The target is Protein mbtH from Betaproteobacteria: MSNLFDLPDGEFMVLRNQQGSHSLWPCAIAVPAGWSVAHGPAPRQDCTRYIETIWRDMRPEHIAA

The starting binder is a nanobody, numbered sequentially along its chain: DVQLVESGGGLVQPGGSLRLSCAASGFVSSLDKMGWFRQAPGKEREFIGSIRLSDGETFYAVSEKGRFTISRDNSKNTLYLQMNSLRPEDTAVYYCAAASLSFALTIIFYWGQGTLVTVSS

This is the structural model for those sequences.
Amino acid sequence: MSNLFDLPDGEFMVLRNQQGSHSLWPCAIAVPAGWSVAHGPAPRQDCTRYIETIWRDMRPEHIAA
Amino acid sequence: DVQLVESGGGLVQPGGSLRLSCAASGFVSSLDKMGWFRQAPGKEREFIGSIRLSDGETFYAVSEKGRFTISRDNSKNTLYLQMNSLRPEDTAVYYCAAASLSFALTIIFYWGQGTLVTVSS
């Protein structure tokens, strides 16, 4: 496997920063400074669904104040 | 890099109206959505509504009950919030937000500093 984003099992998470930005992230990669885990570890599909919910509604429950 | 600046806040009587503006500057071509939030004293930040910049489609939180309208100018660099039939419960700092989504499923959010709206007799 040459791309960690193509891993087939529950090795992903969703990161969030203080501005409410979110990113799909493989668990195998160290969390960058300024980011924390918002969701997961979980299968890629579960993490993708989480991000799509945040994107659709821009809801405050997932966005830092 | 994107900067958002709100204006138009102030003191208004119950039943009154107010129009807020949000000026966006910087790399605005990267933006996919803009929207409004508010935060009343002692409460969590609350979503009001958003607009998709590609086609102008709007989405409102159900709690707004049709009193608020989001619009934008032709340049897509200024977002407006028209607020009607204002009540003391609408007293809050109102924030403009903007967002972009990349193919890597990264959502980037930008926030203004806020503008205070006070509804009081």
């Amino acid at each position: 496997m040459s791309n960690l984003f193509d891993l087939p099992d529950g090795e992903f998470m969703v990161l969030r920063n203080q501005q409410g930005s979110h990113s799909l992230w493989p668990c195998a990669i160290a969390v960058p400074a300024g980011w924390s885990v918002a969701h997961g570890p979980a299968p890629r599909q579960d993490c993708t669904r989480y991000i799509e919910t945040i994107w659709r509604d821009m809801r405050p429950e997932h966005i830092a104040a | 890099d994107v900067q958002l600046v709100e204006s138009g806040g102030g003191l208004v009587q119950p039943g009154g109206s107010l129009r807020l503006s949000c000026a966006a500057s910087g790399f605005v071509s990267s933006l996919d959505k803009m929207g409004w939030f508010r935060q009343a004293p002692g409460k969590e930040r609350e979503f009001i509504g958003s607009i998709r910049l590609s086609d102008g489609e709007t989405f409102y939180a159900v709690s707004e009950k049709g009193r608020f309208t989001i619009s934008r100018d032709n340049s897509k660099n200024t977002l407006y919030l028209q607020m009607n039939s204002l009540r003391p419960e609408d007293t809050a700092v109102y924030y403009c937000a903007a967002a972009s989504l990349s193919f890597a499923l990264t959502i980037i959010f930008y926030w203004g500093q806020g503008t205070l709206v006070t509804v009081s007799s």

Every structure and effect below comes from a model's prediction and assessment of the interface, not from measurement.

Problem: What happens when the binder takes Phe59Arg in CDR2, with Leu105Gln and Phe109Tyr in CDR3?

Solution: It ranks lower than the start. Originally, Leu105 rests against target Leu24, Thr48 and Ile51, Phe109 meets target Gly20 and Met58, and Phe59 grazes target Asp57. Added polarity may suit the hydrophobic contacts poorly, but the variant cannot be placed reliably, and no replacement is isolated.

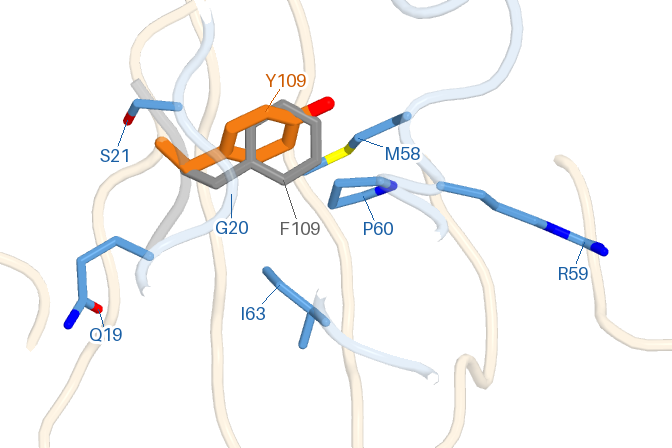
Phe109Tyr near target Gly20 and Met58, with the old side chain gray, the new one orange and target residues blue. Throughout, dashed lines are the polar contacts of just the one model drawn; a bond that most other predictions lack is treated as absent in the text.

Problem: How does Leu101Arg in CDR3 fare?

Solution: Predicted affinity is lower, so the start remains the current lead. Leu101 lies against target Trp55, while the arginine variant has no dependable modelled arrangement. A compact hydrocarbon probably suits that ring better than a long, charged chain.

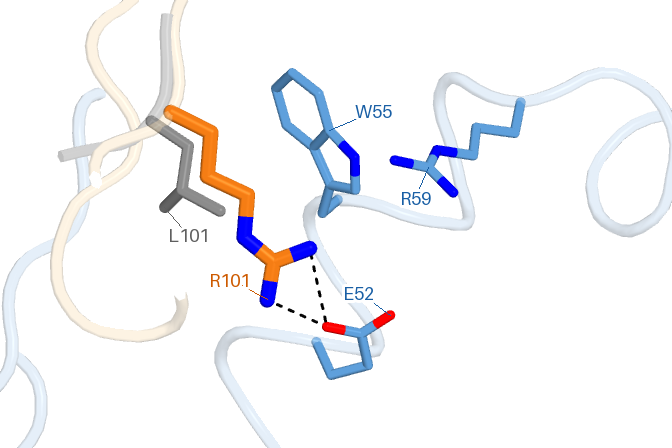
Leu101Arg beside target Glu52, Trp55 and Arg59.

Problem: What do Ala97Met, Ala104Ser and Ile108Thr do together in CDR3?

Solution: The design ranks far higher, and all three carry forward. Ala97 hardly reaches target Met58, whereas Met97 packs against it. Binder positions 104 and 108 still only brush target Leu24 and Ser21, respectively. Added hydrophobic contact may help, but this step cannot separate the three contributions.

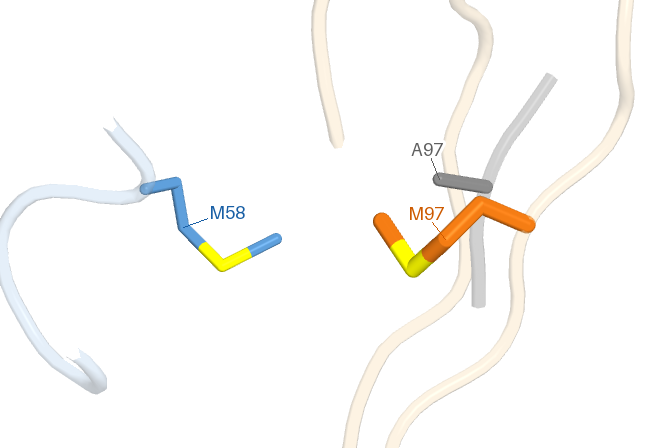
Ala97Met beside target Met58.

Problem: What follows from Lys33Leu in CDR1, with Ser100Tyr and Phe109Gln in CDR3?

Solution: The predicted effect is strongly negative. In the current lead, Lys33 hydrogen-bonds to the backbone of target Trp55, a residue Ser100 just touches, and Phe109 contacts target Gly20, Met58 and Ile63. Leucine's side chain cannot make that bond and glutamine lacks a ring, though without a reliable complex the cause stays uncertain.

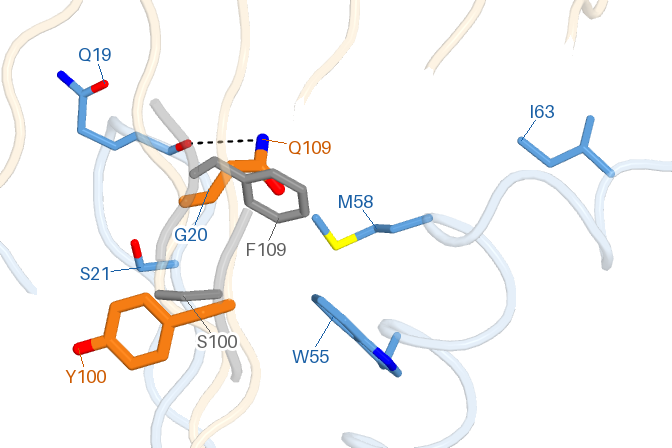
Phe109Gln and Ser100Tyr with target Gly20, Trp55, Met58 and Ile63.

Problem: How does Leu105Met compare with the current lead?

Solution: It outperforms it in silico and is kept. Met105 preserves the backbone hydrogen bond with target Leu24 and the packing on target Leu24, Thr48 and Ile51, and also reaches target Glu52. Its longer, flexible, nonpolar chain seems to follow the target helix further.

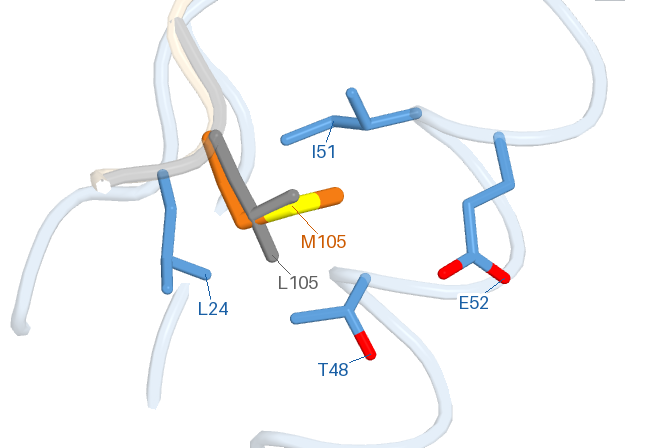
Leu105Met among target Leu24, Thr48, Ile51 and Glu52.

Problem: What is the effect of Ile107Glu in CDR3?

Solution: Predicted affinity is much lower. Ile107 nestles against target Ile51, Ile54 and Trp55 while its backbone bonds to target Ser21 and His22. The variant has no trustworthy placement, plausibly because burying a charge in this hydrophobic patch is costly.

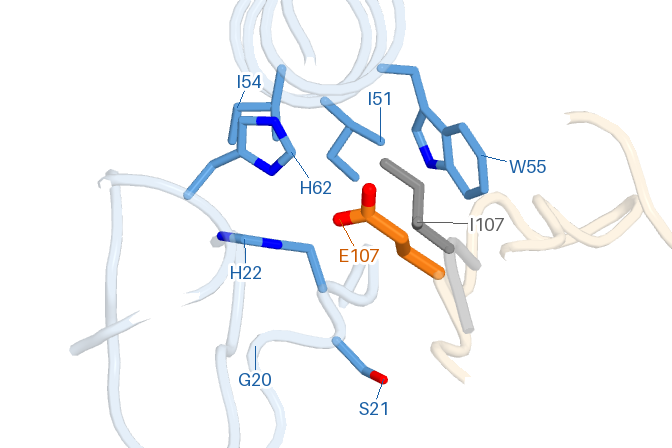
Ile107Glu near target His22, Ile51, Ile54 and Trp55.

Problem: Where does combining Ser100Met, Met105Leu and Ile107Trp leave the design?

Solution: It ranks far lower, with its position on the target unresolved. Met105Leu undoes an earlier gain, and Ser100 has little contact to lose. Tryptophan may be too bulky for Ile107's place against the target helix, although the step does not test it alone.

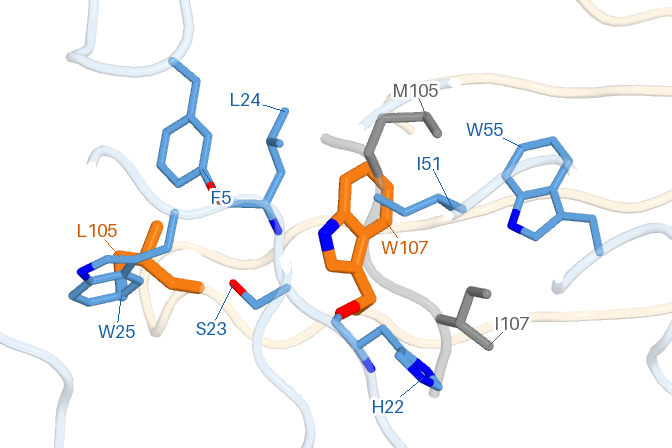
Ile107Trp and Met105Leu near target His22, Leu24, Ile51 and Trp55.

Problem: What does Met105Gly do?

Solution: The variant greatly underperforms in silico. Methionine's packing and its backbone bond to target Leu24 give way to glancing contacts with target His22, Ser23, Leu24 and Ile51. Glycine has no side chain to cover the helix, and its flexibility may loosen the backbone pairing.

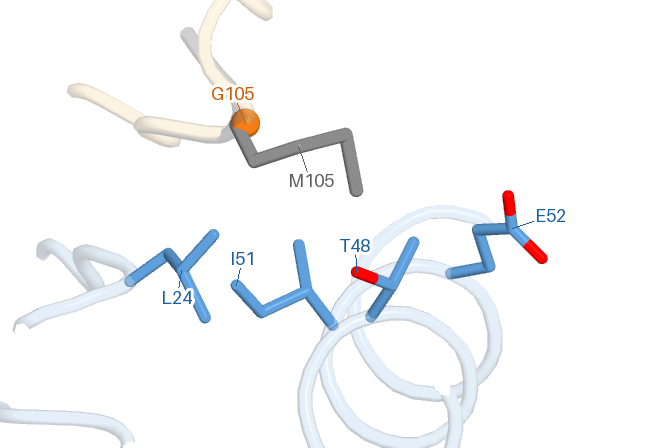
Met105Gly with target Leu24, Thr48, Ile51 and Glu52.

Problem: How does the binder respond to Phe109His?

Solution: Predicted affinity is higher, making this the current lead. His109 retains the backbone bond to target Ser21 and contact with target Gly20. It gives up target Met58 and Ile63, but touches target Gln19 and hydrogen-bonds to the backbones of Gln19 and Gly20. A small polar ring appears well matched to these backbone groups.

Elsewhere, binder Ser50 gains a bond to the backbone of target Met58, and binder Phe47 shifts from Met58 to target Arg59 and Pro60. Binder Met97 also loses its packing on Met58.

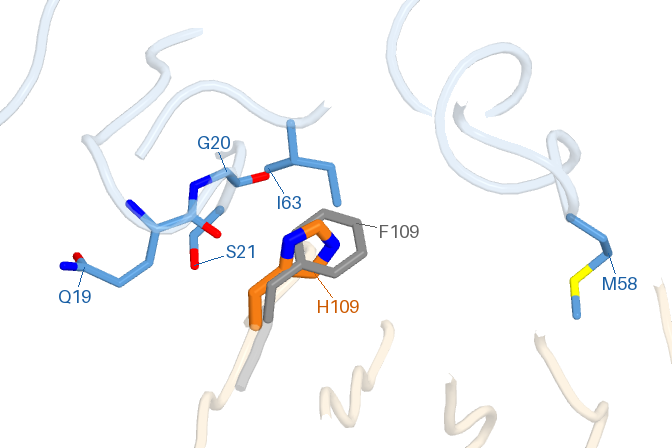
Phe109His among target Gln19, Gly20, Ser21, Met58 and Ile63.

Problem: With His109 in place, what does Met105Gly do?

Solution: Again the predicted effect is strongly negative, and this time no reliable complex emerges. The bonds from His109 apparently cannot compensate for removing the side chain that spans the target's strand and helix.

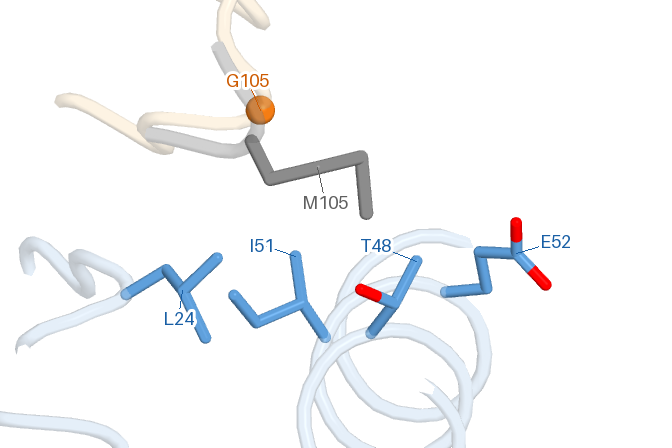
Met105Gly beside target Leu24, Thr48, Ile51 and Glu52.

Problem: What comes of Ser50Thr in CDR2?

Solution: The ranking is essentially unchanged, and Ser50 stays. Both side chains offer a hydroxyl and bond to the backbone of target Met58, which probably explains the tie. Binder His109 gains contact with target Ile63 without evident benefit.

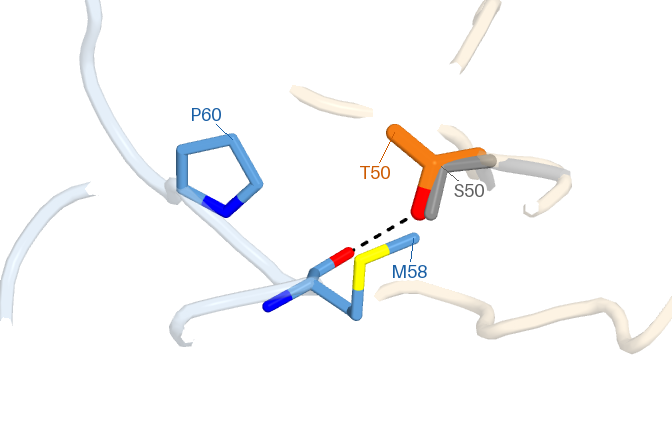
Ser50Thr near target Met58 and Pro60.

Problem: How do Leu101Arg, Ile107Leu and His109Phe fare together?

Solution: They rank much lower. Arg101 stays on target Trp55 and adds a salt bridge to target Glu52, and Leu107 keeps isoleucine's packing partners. Phe109 regains target Met58 and Ile63 but forfeits the bonds to target Gln19 and Gly20, while binder Ser50 loses its bond to Met58. These losses may contribute, but the blame cannot be divided, and the salt bridge does not rescue the combination.

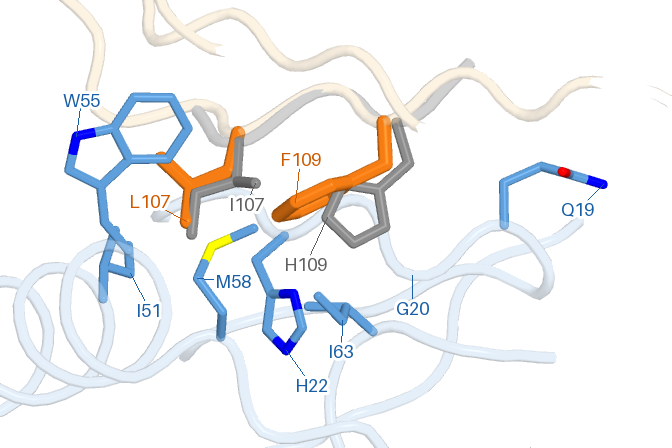
Ile107Leu and His109Phe with target Gln19, Gly20, Ile51, Trp55 and Met58.

Problem: What does Lys33Leu do alone?

Solution: Predicted affinity is far lower. Leu33 still touches target Met58, but loses lysine's packing and hydrogen bond with target Trp55. The backbone bond from binder Tyr60 to target Arg59 also disappears, although binder Phe37 gains target Pro60. Lysine's reach and bond-donating tip both seem useful here.

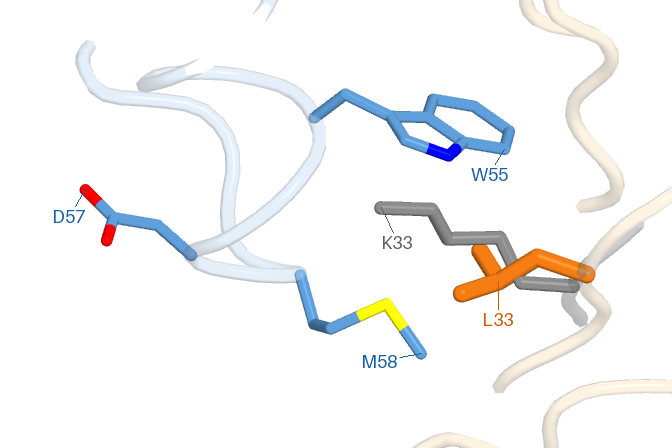
Lys33Leu near target Trp55, Asp57 and Met58.

Problem: And Leu101Arg alone, on the current lead?

Solution: It underperforms in silico by a wide margin. Arg101 contacts target Trp55 as leucine does, this time without a salt bridge. Binder Ser104 gains target Thr48, but binder Met105 loses both Thr48 and Ile51, and binder Tyr60 loses its bond. Arginine may unsettle the neighbouring loop's fit.

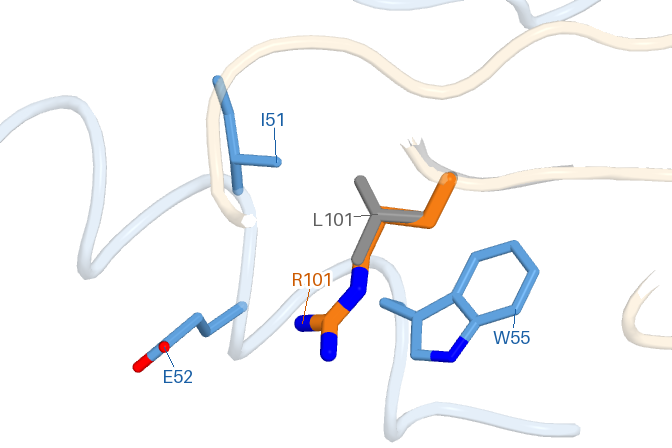
Leu101Arg beside target Ile51, Glu52 and Trp55.

Problem: What is the result of Phe59Tyr in CDR2?

Solution: The predicted effect is large and negative. Phe59 now lies against target Met58 and Arg59, whereas Tyr59 keeps only Met58. Binder Tyr60 loses its bond to target Arg59 as binder Phe37 picks up target Pro60. The added hydroxyl may displace this target loop, though the contacts hardly explain so large a drop.

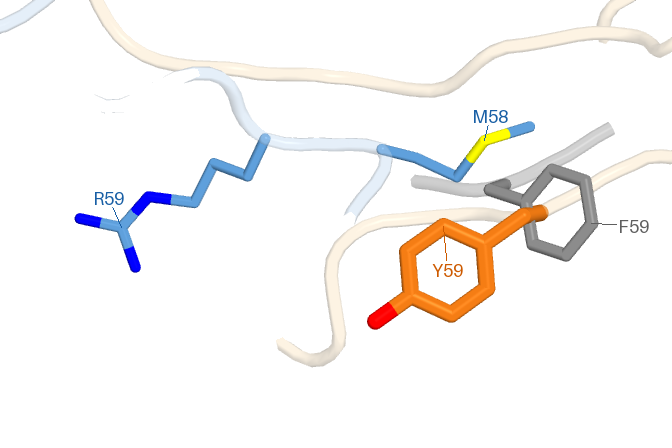
Phe59Tyr beside target Met58 and Arg59.

Problem: What about Phe59Ile?

Solution: It ranks lower, so Phe59 stays. Ile59 maintains contact with target Met58 and Arg59, but binder Tyr60 again loses its bond, and binder Phe37 trades target Ile63 for Pro60. A branched chain may support the loop less well than a flat ring.

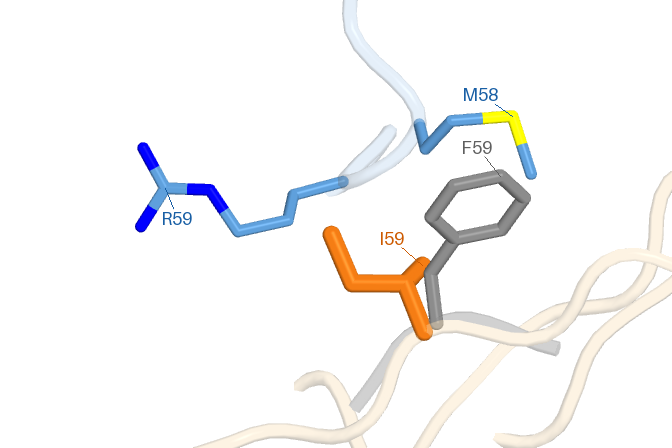
Phe59Ile beside target Met58 and Arg59.

The best design overall carries Ala97Met, Ala104Ser, Leu105Met, Ile108Thr and Phe109His. It ranks far higher than the start and has a confidently predicted interface.

Its sequence is: DVQLVESGGGLVQPGGSLRLSCAASGFVSSLDKMGWFRQAPGKEREFIGSIRLSDGETFYAVSEKGRFTISRDNSKNTLYLQMNSLRPEDTAVYYCMAASLSFSMTITHYWGQGTLVTVSS

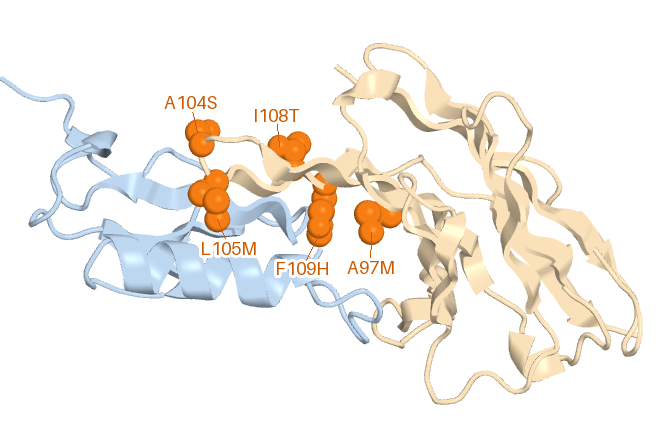
The whole final complex, with the target pale blue, the binder pale orange and side chains that differ from the start as orange spheres.

Against this target, the predictions favor a CDR3 that pairs its backbone with the target strand at His22 and Leu24 while covering the helix around target Ile51 and Trp55 with nonpolar side chains. On the binder, that means leucine at 101, methionine at 105 and isoleucine at 107. Binder Met97, Ser104 and Thr108 are supported only as a group.

Around that core, the predictions favor side chains that hydrogen-bond to the target backbone: binder Lys33 to Trp55, serine or threonine at binder position 50 to Met58, and binder His109 to Gln19 and Gly20. They also prefer binder Phe59 against target Met58 and Arg59, with binder Tyr60's backbone bond intact. The binder choices they disfavor are arginine at 101, glycine at 105, glutamate at 107, leucine at 33, and tyrosine or isoleucine at 59.